# Side-chain replacements in an antibody Fv against a bacterial HTH HARE-type domain

The starting design was an antibody Fv modelled against a bacterial HTH HARE-type domain-containing protein.

Target sequence: MDIKEKSIYAVSLLKEAILEVIKQNPEGIINNEIARLLKLESDFEGNQKNYLSWSVVGLLVNEGKVKYKKVGSRKLYFIG

Starting design: VH: QVQLVQSGAEVKKPGASVKVSCKAFGYNFTEGYMHWVRQAPGQGLEWVGWIYLDDGVTNYAQKFQGRVTMTRDTSISTAYMELSRLRSDDTAVYYCARYLLEETYTRIWGQGTMVTVSS VL: DIQMTQSPSSVSASVGDRVTIACRASESNELFTNWYQQRPGKAPQLLIIAADLLQSGVPSRFSGSGSGTDFTLTINSLQPEDFATYYCQQTVFGRWTFGGGTKLEIK

Predicted starting complex, target first:
């Protein structure tokens, strides 16, 4: 598996895991909880909390596989 | 105009099974989840589980594991809940409930189906 | 599993009264704490999500609040149509847990 194939495959596995967690939460889930449940917690420079999982969630939103709704100040993610 | 219409009341003997239907009208049936909730006479609400209507994946309350089966038939926009090995304490009104992502969470409930389990 | 304790189990009040119903959960979960109204012979109806967000069409005399593990539903200026049973509810990992209910009776 070359370097490009490896990166595509790694992202596909993250998408599958994230999508499964979102499916198990019919009333929505926030990104911080997705990260916690999947051990994807990240924090760059103390002010970029959970951008790893958030970026992959964003790919799923752009693909139409995940939707979100704002509830208060939070984005809740749902199966799209 | 979105509605959930459930099957009629049922009377069953202990040890039998019951299958309650919930037919959906006025929206894309495969989008979202169907929850089932029951309520024994004079008692509170008890969650039974949900089914994801697109692929049929289910999640059941622990109390009902091994006795409940939730299915759907997308060609007739109908969800089902089957409860086996009935006991008298399964006597309850059984509700289907659905939420739509574009409106509110749990917004639409069926009218309820009374299931009576008696000797 | 989440444990939810709801109190009181019943309350009698007059039209115009202010009524407060309490719910205590075994875990903090404001974002997924909801309130339902169930009128006699009817299916439950969702009133409030995320502890304090009123659903569309719910009269403003209803309000919710709560933090940590303690949540309340308040009805200001009770109306005759508010005679019902009220349930708190939480969702954790897609699983629902209801409180035991509070029956509101009109005096």
């Amino acid at each position: 598996m070359d370097i490009k194939e490896k990166s595509i495959y790694a992202v596909s596995l993250l998408k599958e895991a994230i999508l499964e967690v979102i499916k198990q939460n019919p009333e929505g889930i926030i990104n911080n909880e997705i990260a916690r449940l999947l051990k994807l917690e990240s924090d760059f420079e103390g002010n970029q909390k959970n951008y790893l999982s958030w970026s992959v969630v964003g790919l799923l939103v752009n693909e139409g596989k995940v939707k979100y709704k704002k509830v208060g100040s939070r984005k809740l993610y749902f199966i799209g | 105009q979105v509605q959930l219409v459930q099957s009629g009341a049922e009377v069953k003997k202990p040890g039998a099974s019951v299958k309650v239907s919930c037919k959906a009208f006025g929206y894309n049936f495969t989008e979202g989840y169907m929850h089932w909730v029951r309520q024994a006479p004079g008692q509170g609400l008890e969650w039974v589980g949900w089914i994801y209507l697109d692929d049929g994946v289910t999640n059941y309350a622990q109390k009902f594991q091994g006795r409940v089966t939730m299915t759907r038939d997308t060609s007739i926009s109908t969800a089902y809940m089957e409860l086996s090995r009935l006991r008298s304490d399964d006597t309850a009104v059984y509700y289907c409930a659905r939420y739509l992502l574009e409106e509110t969470y749990t917004r639409i409930w069926g009218q309820g189906t009374m299931v009576t389990v008696s000797s | 599993d989440i444990q939810m304790t709801q109190s009181p189990s019943s309350v009698s009040a007059s039209v115009g009264d202010r009524v407060t119903i309490a719910c205590r959960a075994s875990e903090s979960n404001e974002l997924f704490t909801n309130w339902y109204q169930q009128r006699p012979g009817k299916a439950p109806q969702l009133l409030i999500i995320a502890a304090d967000l009123l659903q569309s069409g719910v009269p403003s005399r209803f309000s919710g609040s709560g933090s940590g593990t303690d949540f309340t539903l308040t009805i200001n200026s009770l109306q005759p149509e508010d005679f019902a049973t009220y349930y708190c509810q939480q969702t954790v990992f897609g699983r629902w847990t209801f409180g035991g209910g509070t029956k509101l009776e009109i005096k």

Numbering is sequential along each chain and follows no antibody scheme. The Fv sat over the target's Asn25–Gly28 loop, which both CDR3 loops contacted. On one side, CDR-H1 and CDR-H2 met the target's helical Lys23 and Gln24. On the other, CDR-H3 and CDR-L1 reached strands bearing Lys69, Val71, Leu76 and Phe78. All structures and binding effects here came from computation rather than measurement.

## VH Y52P and V57Q

In CDR-H2, VH Tyr52 lay against target Lys23 and Ile79, while VH Val57 grazed Lys23 and Gln24. Replacing both ranked far lower than the start and gave no reliable pose. Proline probably removed packing and distorted the loop, though neither replacement was isolated.

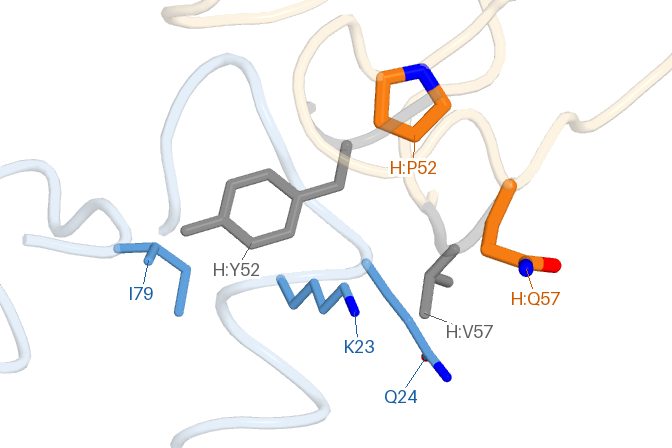
VH Y52P and V57Q, with old side chains gray, new ones orange, and target Lys23, Gln24 and Ile79 blue. Dashes in these pictures mark polar contacts in a single prediction; the text goes by what most predictions agree on, which may be fewer bonds.

## VH D55S

VH Asp55, also in CDR-H2, formed a salt bridge with target Lys23. With serine there, predicted affinity fell sharply. The Fv could not be placed with confidence, plausibly because a short, neutral side chain cannot balance the lysine's charge.

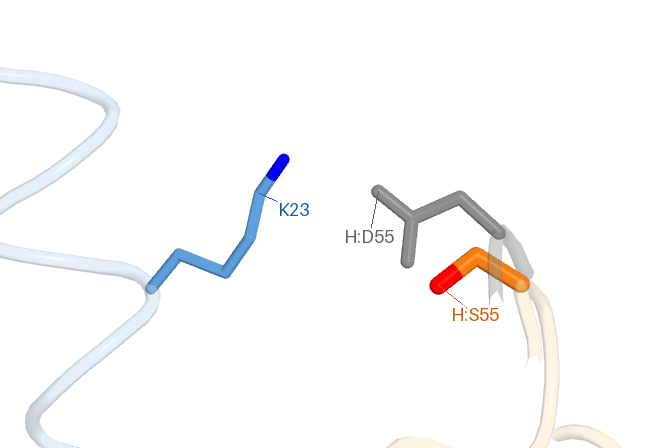
VH D55S beside target Lys23.

## VH W50S

The indole of VH Trp50 in CDR-H2 rested on target Gln24 and Pro26. The serine design came out far behind in the prediction. Its pose was uncertain, but losing so large a ring would likely leave a gap where the target's helix gives way to the loop.

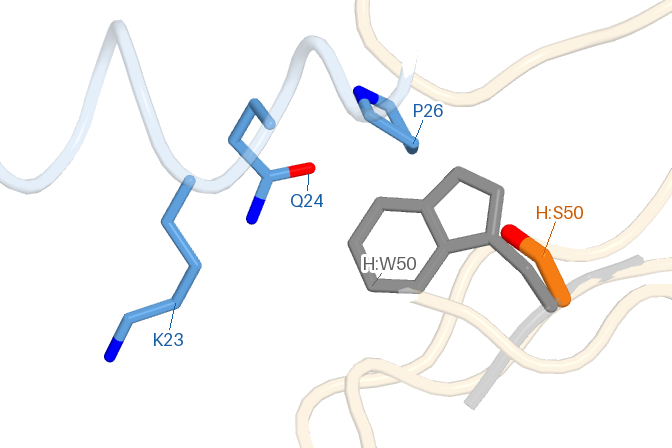
VH W50S laid onto the earlier pose, with target Lys23, Gln24 and Pro26.

## VL G94Y

VL Gly94 in CDR-L3 hydrogen-bonded through its backbone to target Asn25. The tyrosine design was predicted to bind much more weakly, and no dependable complex emerged. A bulky ring may have crowded this close approach or disfavored the backbone shape behind the bond.

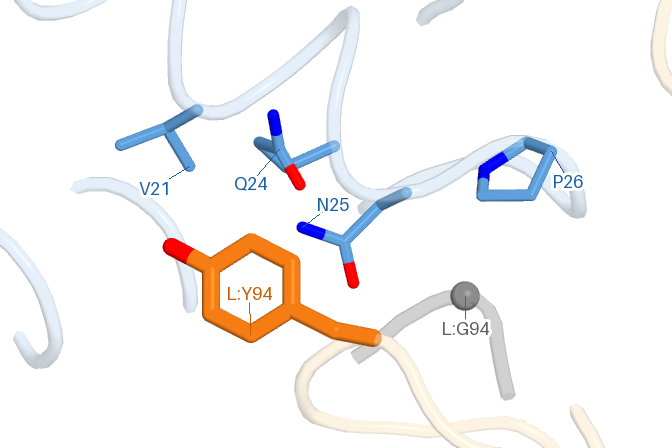
VL G94Y near target Val21, Gln24, Asn25 and Pro26.

## VH D55N

Asparagine replaced VH Asp55, the partner of target Lys23, keeping its size but removing its charge. This design ranked far lower and lacked a trustworthy pose. Together with the serine result, that pointed to the negative charge as the feature that mattered.

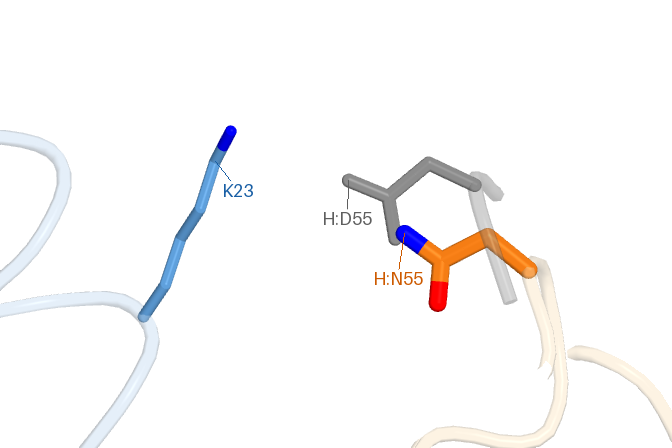
VH D55N beside target Lys23.

## VH E31D and E103L

VH Glu31 in CDR-H1 made a salt bridge with target Lys67, and the backbone of VH Glu103 in CDR-H3 hydrogen-bonded to target Lys69. Predicted affinity was essentially unchanged by the pair, so the start remained the running best. Neither new residue held a steady contact, suggesting that these two polar links contributed little, as is common where water competes for them.

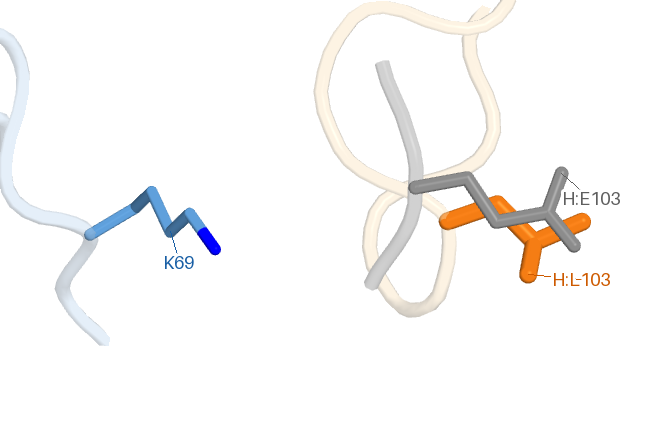
VH E103L beside target Lys69.

## VH Y105H with VL F32L and T91K

VH Tyr105 in CDR-H3 touched target Glu27, Val71 and Phe78. VL Phe32 in CDR-L1 covered target Gly28 and Leu76, and VL Thr91 in CDR-L3 met Glu27. The triple replacement came out far behind in the prediction, with its placement unresolved. Smaller side chains may have loosened the packing, or lysine may have been too long despite the nearby acid.

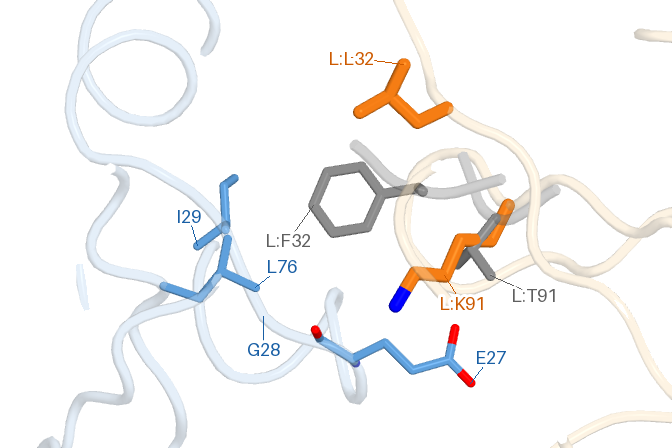
VL T91K and F32L laid onto the earlier pose, with target Glu27, Gly28, Ile29 and Leu76.

## VH Y33D

VH Tyr33 in CDR-H1 hydrogen-bonded to the backbone of target Lys23 and pressed against Lys23 and Pro26. Predicted affinity fell steeply with aspartate, and no convincing pose remained. An acid near the lysine apparently could not substitute for tyrosine's reach and flat surface.

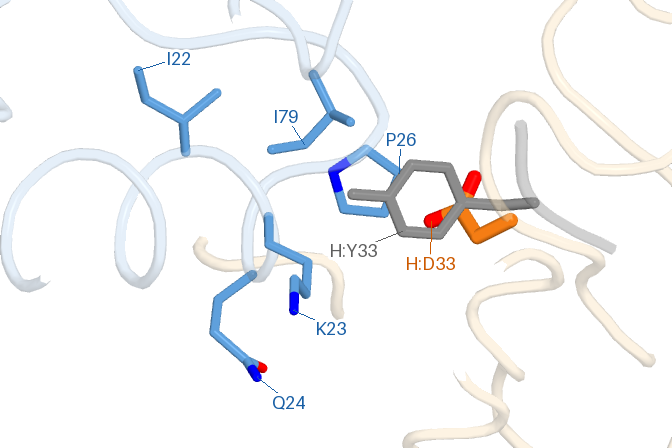
VH Y33D laid onto the earlier pose, with target Lys23, Pro26 and their neighbors.

## VH Y52R

Arginine replaced the VH Tyr52 ring that lay on target Lys23 and Ile79. The design ranked lower than the start. Its contacts could not be read reliably, but a positive charge beside Lys23 and the loss of aromatic packing were both plausible costs.

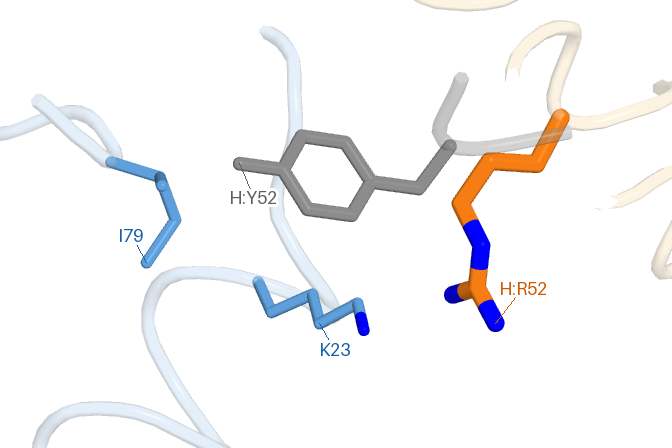
VH Y52R beside target Lys23 and Ile79.

## VH H35Q and R107L

VH His35 in CDR-H1 only brushed target Pro26 and Glu27, and VH Arg107 in CDR-H3 had no lasting contact. With both replaced, the Fv was predicted to bind more tightly and became the running best. VH Gln35 brushed the same residues and VH Leu107 stayed off the target, so the contacts did not explain the gain, and either replacement could have been responsible.

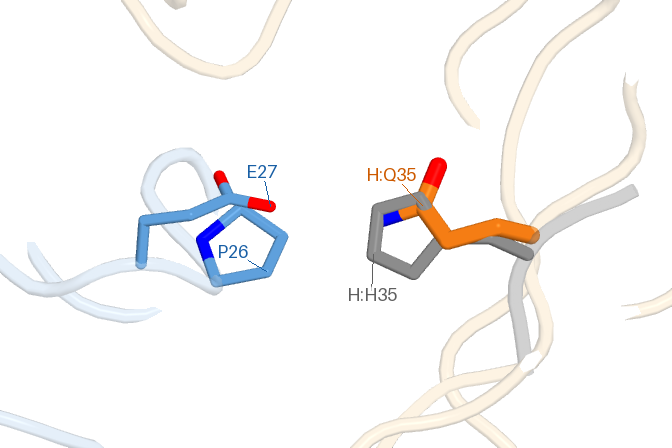
VH H35Q near target Pro26 and Glu27.

## VH E102Y with VL W96F

VH Glu102 in CDR-H3 grazed target Lys69, while VL Trp96 in CDR-L3 hydrogen-bonded to target Glu27. Predicted affinity fell relative to the running best. VH Tyr102 found no steady partner, and VL Phe96 lay against Pro26 without the Glu27 bond. Contacts from VL Leu31 to target Leu76 and from VL Phe32 to target Gly28 also disappeared. Losing the indole NH was a likely cause, though it was not tested alone.

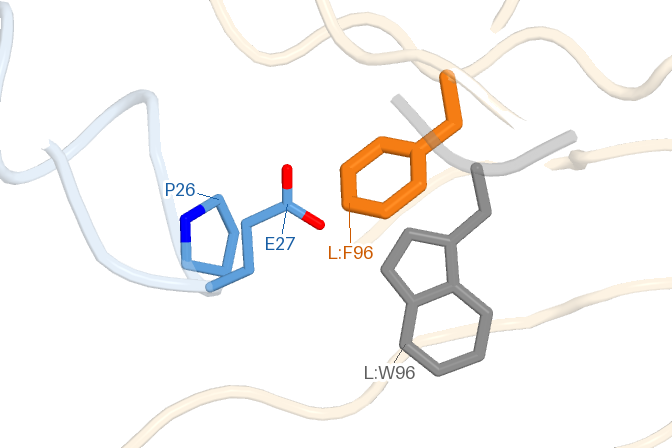
VL W96F beside target Pro26 and Glu27.

## VH Y52Q with VL F32Y and W96N

In the running best, VH Tyr52 leaned on target Lys23, VL Phe32 covered target Glu27, Gly28 and Leu76, and VL Trp96 bonded to Glu27. Replacing all three ranked far lower and left the binding mode uncertain. Removing two aromatic side chains may have cost too much packing, but the individual effects could not be separated.

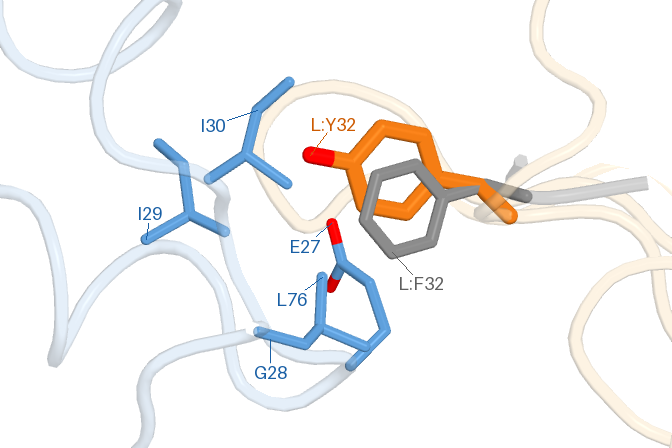
VL F32Y with target Glu27 through Ile30 and Leu76.

## VH Y52R in the Gln35 and Leu107 background

Arginine again replaced VH Tyr52, which rested on target Lys23. This design came out far behind the running best in the prediction, without a credible pose. Seeing the same direction in two backgrounds strengthened the inference that a neutral ring suited this site better than a flexible cation.

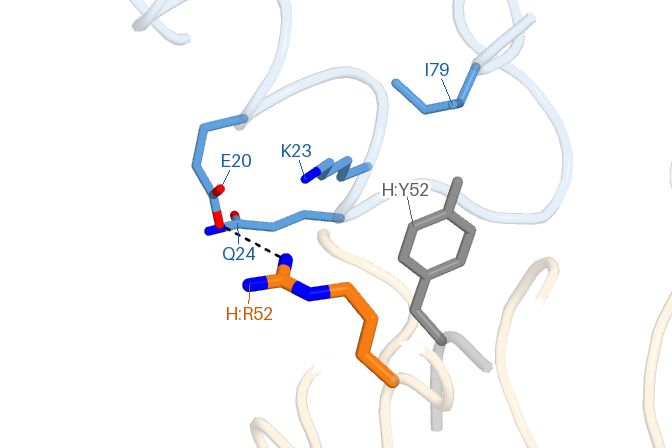
VH Y52R with target Glu20, Lys23, Gln24 and Ile79.

## VL F93S

VL Phe93 in CDR-L3 sat against target Gln24 and Leu37. Predicted affinity rose with serine, and the replacement was carried forward. VL Ser93 only skimmed target Gln24 and Asn25, so added contact was not the explanation. A smaller residue may have let the loop settle more easily around the neighboring bond from VL Gly94 to Asn25.

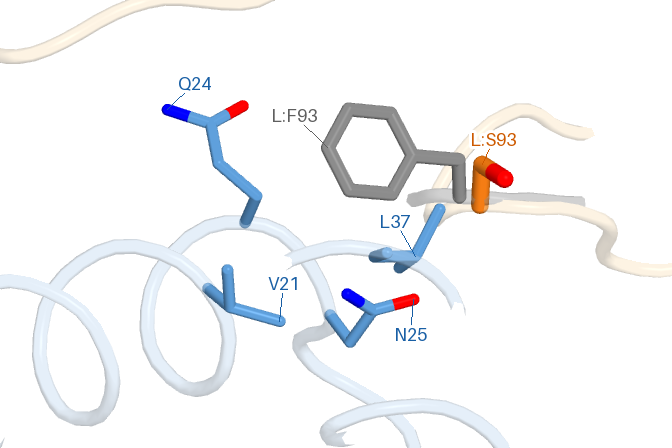
VL F93S with target Val21, Gln24, Asn25 and Leu37.

## VH Y33F with VL F32Y and S93K

VH Tyr33 bonded to the target's Lys23 backbone and lay on Lys23 and Pro26. VL Phe32 covered target Glu27, Gly28 and Leu76, while VL Ser93 skimmed Gln24 and Asn25. The combination was predicted to bind much more weakly and could not be positioned reliably. The missing hydroxyl at VH 33 and the long, charged side chain at VL 93 were both possible causes.

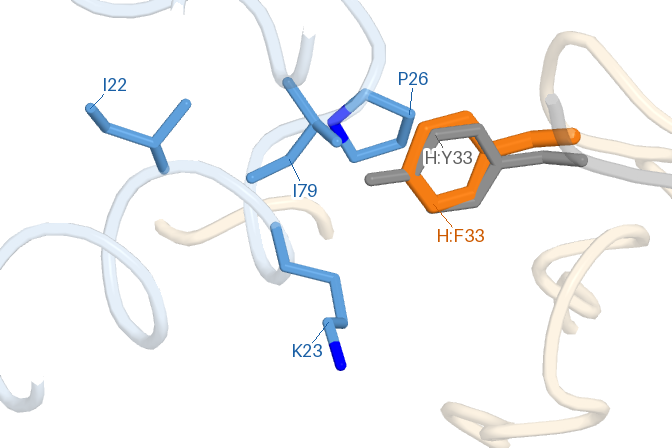
VH Y33F with target Ile22, Lys23, Pro26 and Ile79.

## VH T104S with VL F32Y and S93G

VH Thr104 in CDR-H3 lightly touched target Lys69, VL Phe32 lay over Glu27, Gly28 and Leu76, and VL Ser93 grazed Gln24 and Asn25. This design ranked higher, and all three replacements were kept. VL Tyr32 traded its packing for a hydrogen bond to the target's Gly28 backbone, VL Gly93 kept the same light touch, and VH Ser104 made no steady contact. Nearby, VH Glu102 gained packing against target Phe78, and VH Glu103 gained packing and a salt bridge with target Lys67. The new bond and a shift in CDR-H3 may both have helped, but no single replacement could be credited.

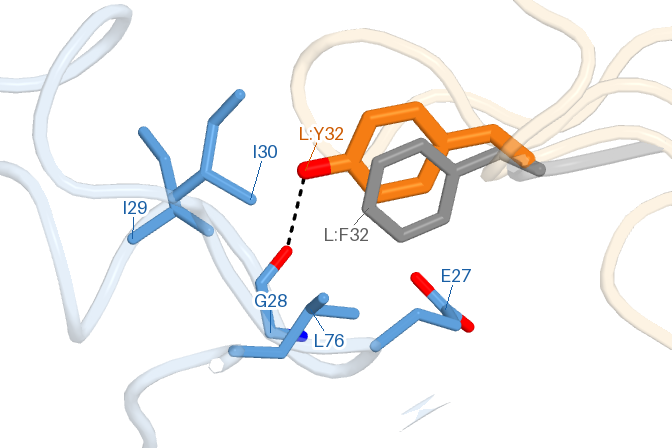
VL F32Y beside target Glu27 through Ile30 and Leu76.

## VH H35Q, T104S and R107L with VL F32Y and F93G

The best design of the series carried these five replacements and ranked far higher than the start, with a confidently predicted interface.

Final design: VH: QVQLVQSGAEVKKPGASVKVSCKAFGYNFTEGYMQWVRQAPGQGLEWVGWIYLDDGVTNYAQKFQGRVTMTRDTSISTAYMELSRLRSDDTAVYYCARYLLEESYTLIWGQGTMVTVSS VL: DIQMTQSPSSVSASVGDRVTIACRASESNELYTNWYQQRPGKAPQLLIIAADLLQSGVPSRFSGSGSGTDFTLTINSLQPEDFATYYCQQTVGGRWTFGGGTKLEIK

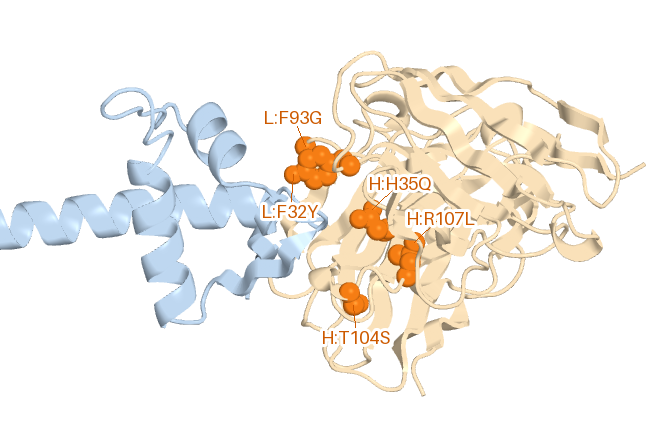
The final complex, with the target pale blue, the Fv pale orange and side chains that differ from the start as orange spheres.

## What the predictions favored

Around target Lys23, Gln24 and Pro26, the predictions favored aromatic side chains at VH Tyr33, Trp50 and Tyr52, with a negative charge at VH Asp55. Target Glu27 accepted hydrogen bonds from VH Tyr99, VL Trp96 and, through its backbone, VH Tyr105. That suggested a preference for aromatic donors, although none of those three was replaced alone. Beside target Asn25, small residues fared best: glycine at VL 94 and serine or glycine at VL 93.

On the target's strands, VH Tyr105 and VL Leu31 and Leu53 supplied nonpolar cover for Val71, Leu76 and Phe78, while the starting polar links to Lys67 and Lys69 appeared dispensable. VL Tyr32 offered a bond to target Gly28, but it occurred in both higher- and lower-ranked combinations, so its own value remained open.

The predictions argued against neutralizing VH Asp55, placing arginine at VH 52 beside target Lys23, stripping the rings around target Pro26, or adding bulk at VL 94.